Engineer: Which surface does this nanobody cover on its target, a nuclear transport factor 2 family protein from Micromonosporaceae?

The target sequence: MTSDVGAQADKAYGLYLGGLRDGQWQGFHEVLADEVDLVWPYPPSAGHYTGADGRQKLMVFLDQFGDEGNRIVESEVLLRVIDGDRVIFEDHGKGTLFRRPYEGRHCIIFVMSDGRVAGFHEYTARVA

The starting nanobody: EVQLVESGGGLVQAGGSLRLSCVASGIIVSYAKIAWYRQPPGNERDWVATIWLRITFYADSVKGRFTVSRDNAKNTLYLQMNSLEPEDTATYYCWDDWDEIWGQGTLVTVSS

A model of the two together, with the target as the first chain:
Amino acid sequence: MTSDVGAQADKAYGLYLGGLRDGQWQGFHEVLADEVDLVWPYPPSAGHYTGADGRQKLMVFLDQFGDEGNRIVESEVLLRVIDGDRVIFEDHGKGTLFRRPYEGRHCIIFVMSDGRVAGFHEYTARVA
Amino acid sequence: EVQLVESGGGLVQAGGSLRLSCVASGIIVSYAKIAWYRQPPGNERDWVATIWLRITFYADSVKGRFTVSRDNAKNTLYLQMNSLEPEDTATYYCWDDWDEIWGQGTLVTVSS
């Protein structure tokens, strides 16, 4: 049961990393559900968005990555946990944000539904 | 060095509007994550709104009333505040998230 969800989430995560690296977001957009529960839990970028609005907000946010100013080129997965329809990826990413060198720790939760990402919850800490 | 200078505060009656400005130097606002915070008298600073590249975020208490925007040519952010209430009385600050720099603040007083 969990192996199907895990494999589906791994595919989505790979597409997500590809978008962050290369700006090729079409594949990830195709694995998003029509309605997405989007959560960024803390200021100054806090928000909880649902439905089609959640999907749209996530797409607009992600589409701004993959260029020379905002690009994550390395991601090391530190932890992968499957709990029912939720798959958690903790990673350490390196690249560029705001045209400056960036290194950060990320905890990303995909909520899977029918082979698609129906929830995207993200916690981020910049590593100095 | 990064500097943020807020202006546009003042006295306004409830229901009124104000537009605050945050002029930046030492950074390019179109490539920055910049937030507005406010500090009501005798209270801690509360997050209000953020602009991050092309996306904006708002605290629930100001959604629908406040709009953050920027003018890249002037390297300036704006906070448009409509339907002001006495609870919006505060000193308003810009915050550069990357550099962890505050502006000096601009006072908004909303009278009933």

Analyst: It covers a patch of helix, strands and loops, including the target's W40, P44, F61, F98 and R100. Numbering runs sequentially along each chain, with no antibody scheme. The structures and binding effects, however plausible, are computed rather than measured.

Engineer: Compared with the starting design, does the I55W mutant bind better?

Analyst: No, predicted binding declines sharply. The binder's I55, in CDR2, rests against the target's W40, K57 and F61. With tryptophan, no reliable pose emerges, perhaps because the large ring cannot fit there.

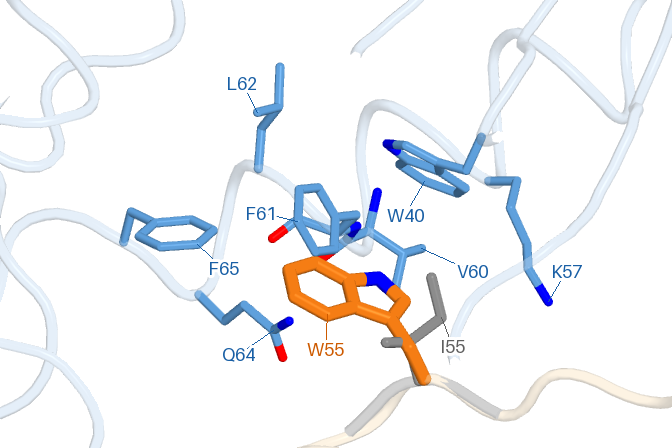
I55W laid onto the earlier pose, with the old side chain gray, the new one orange and target residues, including W40, K57 and F61, blue. Here and below, any dashes link polar atoms that lie close in one sampled model; the discussion ignores those that don't recur across predictions.

Engineer: What happens to binding with L53H, I55M and F57K?

Analyst: It is predicted to get much weaker. In CDR2, L53 lies against the target's Q64 and F98, and F57 against its W40 and S45. The mutant cannot be placed with confidence. Putting polar groups on these largely nonpolar contacts may hurt, but the three changes cannot be separated.

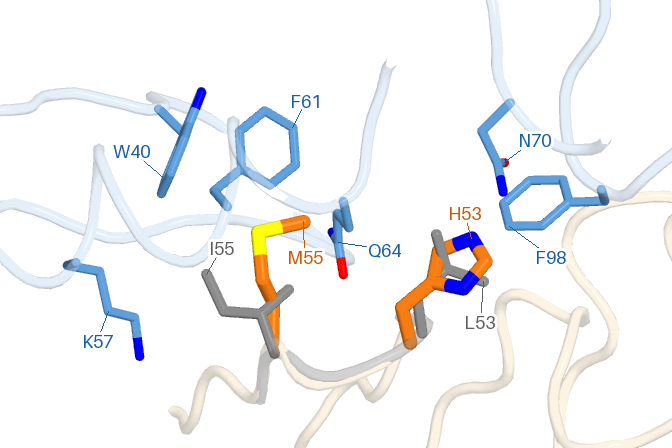
L53H and I55M laid onto the earlier pose, near target W40, F61, Q64 and F98.

Engineer: Are I28T, Y31R and I34M bad news for binding?

Analyst: Yes, modelled binding suffers. Of these CDR1 positions, only 31 steadily touches the target. Tyrosine there hydrogen-bonds to and leans on the target's R99. Arginine forms a salt bridge with the target's E68 but brings positive charge close to R99, which may outweigh the gain.

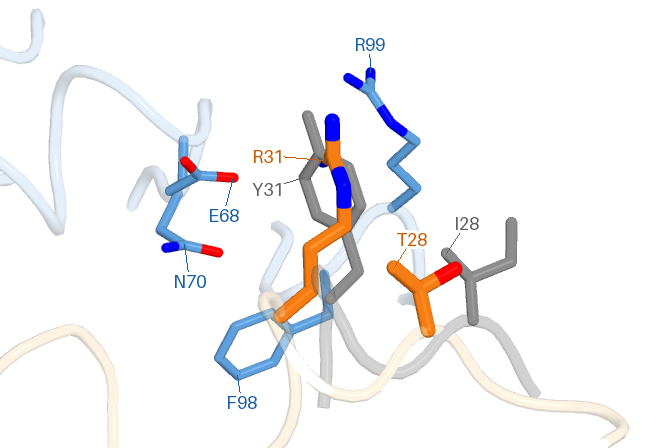
Y31R and I28T, with target E68, F98 and R99.

Engineer: Against the running best, do L53P, T56I and D97N improve binding?

Analyst: Yes, predicted binding improves, and this mutant becomes the running best. P53 keeps the contact with the target's F98 but loses Q64, I56 retains a backbone hydrogen bond to the target's K57, and N97 makes no lasting contact. The binder's W52 gains a hydrogen bond to the target's S45, while Y31 loses its own to R99. Proline may stiffen CDR2, though no single change can take the credit.

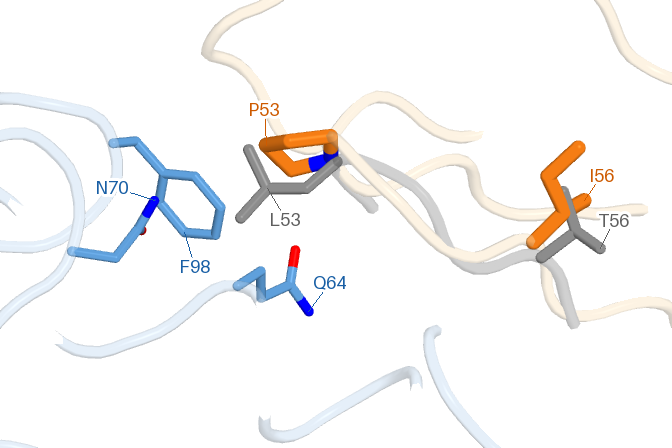
L53P and T56I, with target Q64, N70 and F98.

Engineer: What happens if we go with R54N and F57T?

Analyst: Expected binding gets much weaker, with no dependable pose. The binder's R54 hydrogen-bonds with the target's D63 and Q64, and its F57 nestles against the target's W40, S45 and F61. Both replacements are shorter and may fail to reach these partners.

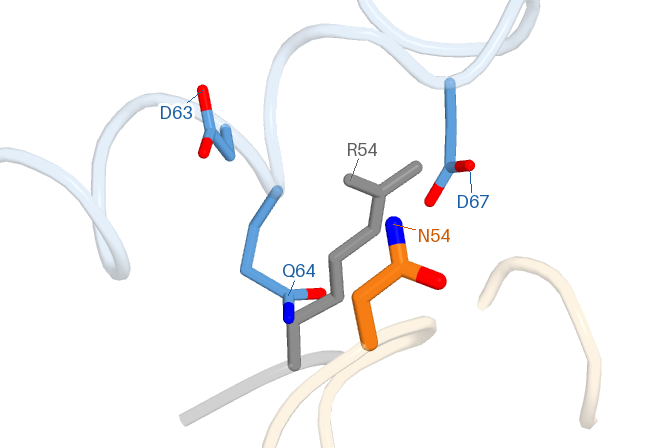
R54N, with target D63, Q64 and D67.

Engineer: Is the combination of R54L, F57L and W98Q bad news?

Analyst: Yes, predicted binding suffers badly, and the pose is uncertain. Besides altering those same CDR2 positions, it removes the CDR3 tryptophan that spreads over the target's F98, R100, P101, Y102 and R126. Two rings and a charge vanish together, so the blame cannot be assigned.

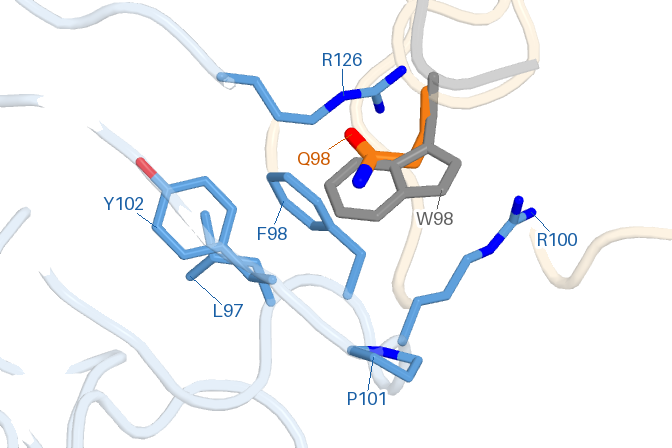
W98Q laid onto the earlier pose, near target F98, R100, P101 and R126.

Engineer: Does W52F improve on the running best?

Analyst: No, modelled binding is on a par, so the change is not kept. In CDR2, phenylalanine loses tryptophan's hydrogen bond to the target's S45, but touches S45 and Q64 and still meets F61 and F98. That suggests aromatic packing matters more here than the hydrogen bond.

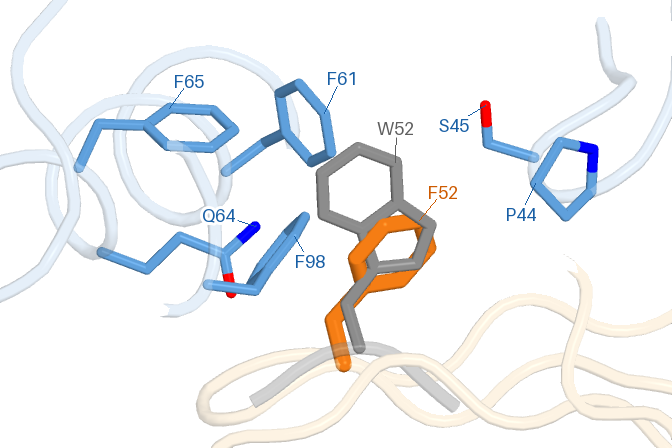
W52F, with target S45, F61, Q64 and F98.

Engineer: What does F57A do to binding?

Analyst: Predicted binding gets far weaker, and no convincing pose remains. This single change removes the ring lying against the target's W40, S45 and F61, and a methyl group presumably cannot fill that space.

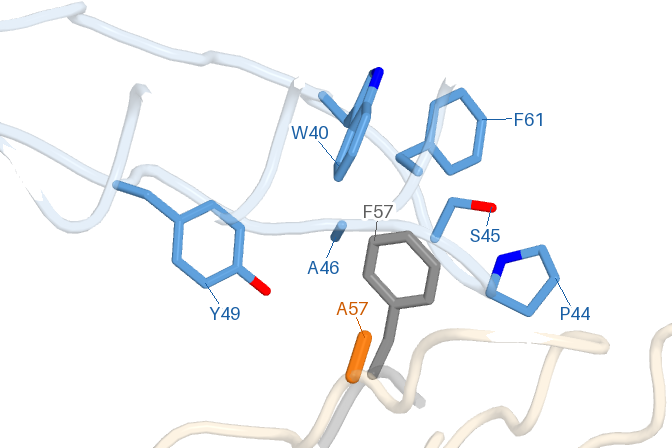
F57A, with target W40, S45, Y49 and F61.

Engineer: Is I56F bad news?

Analyst: No, the prediction is neutral, and I56 stays. Both residues hydrogen-bond to the target's K57 through their backbone, so the side chain seems to contribute little.

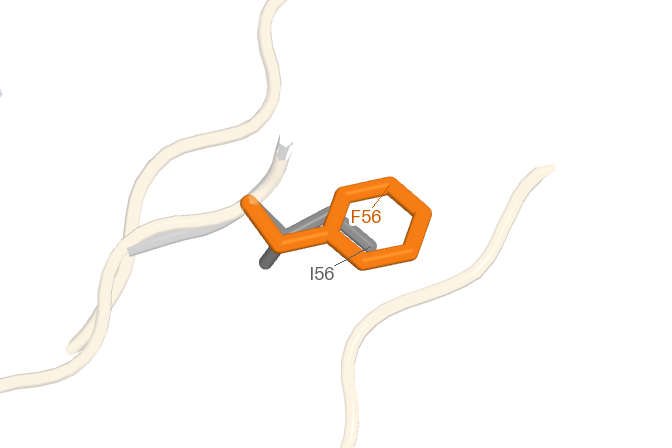
I56F, with no target residue close enough to be drawn.

Engineer: Compared with the running best, do R54G and I56Y help?

Analyst: No, predicted binding declines steeply, without a trustworthy pose. Glycine removes the side chain that meets the target's D63 and Q64, and may loosen CDR2. Since position 56 tolerates phenylalanine, R54G is the likelier cause, though it is not isolated.

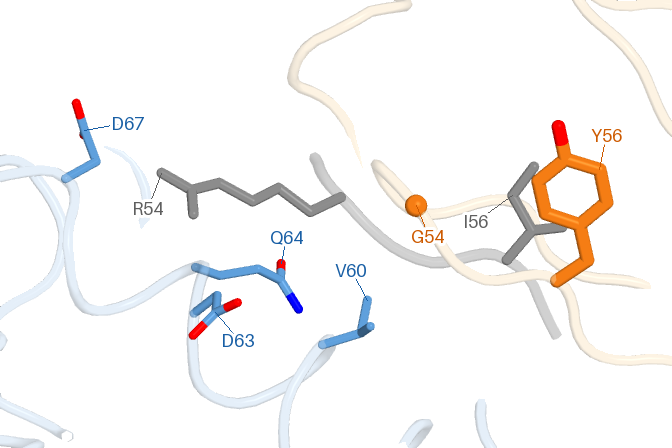
R54G and I56Y, with target V60, D63, Q64 and D67.

Engineer: What happens with F57T alone?

Analyst: Computed binding gets much weaker. Threonine still touches the target's W40 but loses S45 and F61, and the binder's T50, W52 and R54 each lose a contact too. The ring appears to seat the surrounding loop.

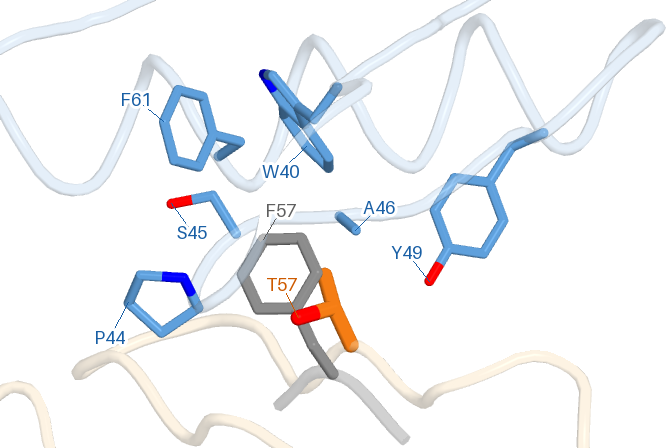
F57T, with target W40, P44, S45 and F61.

Engineer: Are K33F, D96E and D99Y bad news?

Analyst: Yes, expected binding suffers. In CDR1, F33 keeps lysine's contact with the target's F98 and adds P44, while E96 stays clear of the target. In CDR3, Y99 only grazes the target's R100, with which aspartate forms a salt bridge. Losing that charge pair is a plausible but unproven cause.

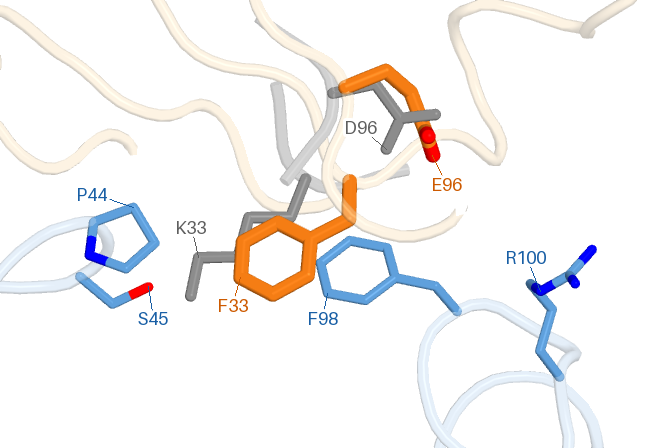
K33F and D96E, with target P44, S45, F98 and R100.

Engineer: Does F57G bind better than the running best?

Analyst: No, predicted binding declines heavily, and the pose is unresolved. Glycine leaves no side chain against the target's W40, S45 and F61, consistent with the alanine and threonine results.

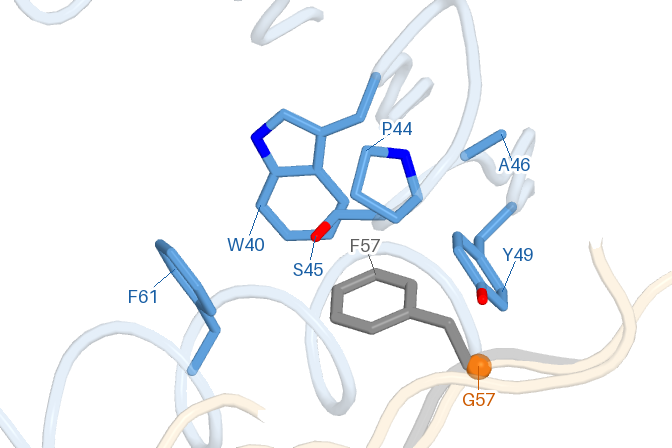
F57G laid onto the earlier pose, near target W40, S45 and F61.

Engineer: What happens with A32I, W52V and W98D?

Analyst: Modelled binding gets far weaker. Position 32 just brushes the target's F98 either way. V52 keeps F98 but loses the target's S45 and F61. D98 forms a salt bridge with the target's R126 and still touches R100, yet gives up the rest of tryptophan's footprint. One new charge pair apparently cannot replace two rings.

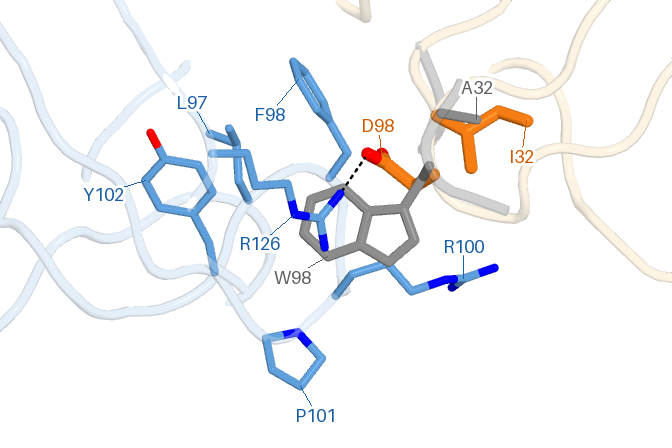
W98D and A32I, with target F98, R100, P101 and R126.

Engineer: Is W98Y bad news?

Analyst: No, good news: predicted binding rises, making this the running best. Tyrosine loses the target's F98 and Y102, but still lies against R100 and R126 and keeps the backbone hydrogen bond to R126. It also hydrogen-bonds to the backbone of the target's P101. A ring tipped with a hydroxyl seems to suit this polar edge.

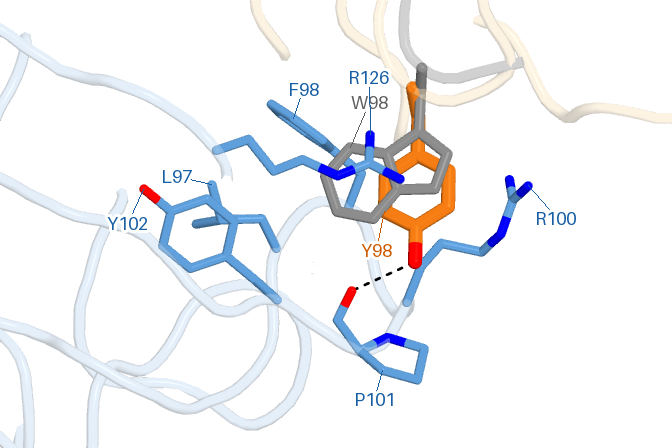
W98Y, with target R100, P101, Y102 and R126.

Engineer: Against that running best, do K33Y and W52F improve binding?

Analyst: Yes, predicted binding improves, and both are carried forward. Y33 keeps the target's F98 and adds P44. F52 also reaches P44 and holds F61 and F98, while losing S45, Q64 and F65. Several hydrogen bonds disappear, so better packing around the target's proline may explain the gain. W52F alone is neutral in an earlier background, which points to K33Y or the pairing.

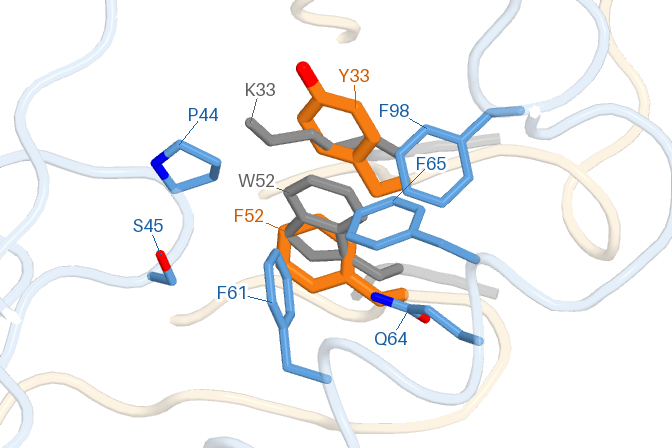
W52F and K33Y, with target P44, S45, F61 and F98.

Engineer: What happens if we go with I55Y and F57M?

Analyst: Expected binding gets much weaker, with no settled pose. The binder's I55 now sits against the target's K57, V60 and F61, and its F57 against W40, S45, Y49 and F61. Tyrosine may crowd the helix, as tryptophan seems to, but methionine could share the blame.

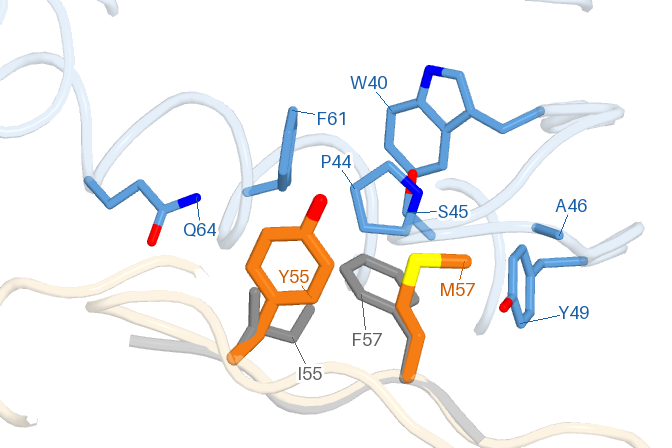
F57M and I55Y laid onto the earlier pose, near target W40, Y49 and F61.

Engineer: Are R54Y and Y98S bad news?

Analyst: Yes, modelled binding suffers greatly. Y54 touches the target's D63 and Q64 but loses the salt bridge that arginine now makes with D67. S98 retains only the target's R100, dropping P101 and the hydrogen bond to R126. Either loss could matter.

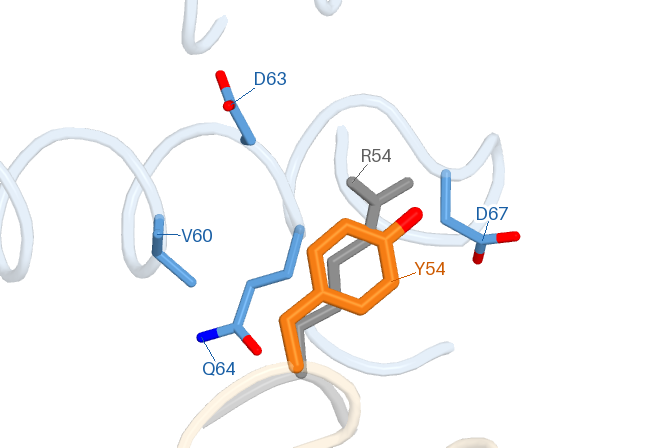
R54Y, with target D63, Q64 and D67.

Engineer: Compared with the running best, does F57M alone improve binding?

Analyst: No, predicted binding declines, though less than in the other mutants at this position. Methionine keeps the target's W40, S45 and F61 but loses Y49. Its long, nonpolar chain seems to be only a partial substitute for a flat ring.

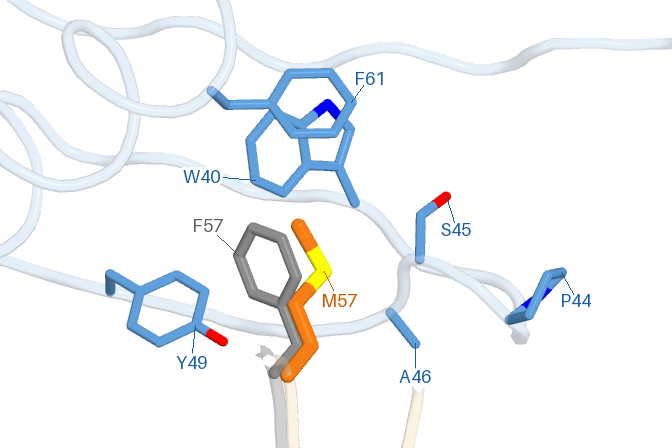
F57M, with target W40, S45, Y49 and F61.

Engineer: Which design is best overall?

Analyst: The one carrying K33Y, W52F, L53P, T56I, D97N and W98Y. It is predicted to bind far better than the start, with a confidently modelled interface.

Its sequence: EVQLVESGGGLVQAGGSLRLSCVASGIIVSYAYIAWYRQPPGNERDWVATIFPRIIFYADSVKGRFTVSRDNAKNTLYLQMNSLEPEDTATYYCWDNYDEIWGQGTLVTVSS

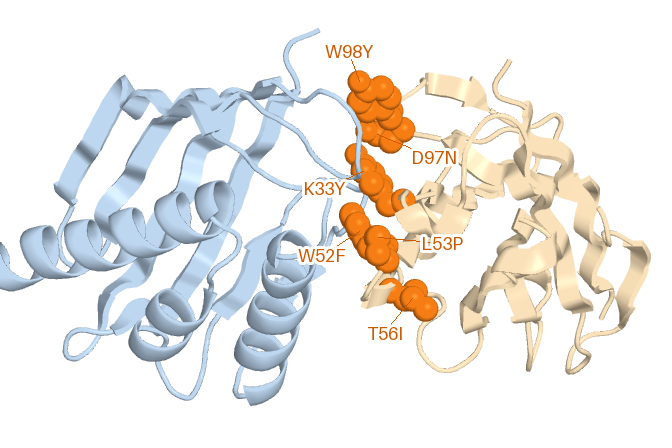
The final complex, with the target pale blue, the binder pale orange and side chains that differ from the start as orange spheres.

Engineer: What does this target want from a binder?

Analyst: The predictions favor a nonpolar, largely aromatic center. The clearest preference is phenylalanine at binder position 57, against the target's W40, Y49 and F61, with compact I55 beside it on the helix. The binder's Y33, F52 and P53 gather around the target's F98, while its framework W47 and CDR2 T50 help cover the P44 loop. Position 56 accepts either isoleucine or phenylalanine.

At the edges, they favor tyrosine at binder position 98, hydrogen-bonding to the target's P101 backbone. They also favor keeping the binder's R54 opposite the target's D67, D99 opposite R100, and Y31 against R99, although those three are only ever changed alongside others.

They argue against shrinking position 57 or putting large rings at 55. On less direct evidence, avoid stripping the rings from 52 and 98, breaking the salt bridges, or placing positive charge beside the target's R99.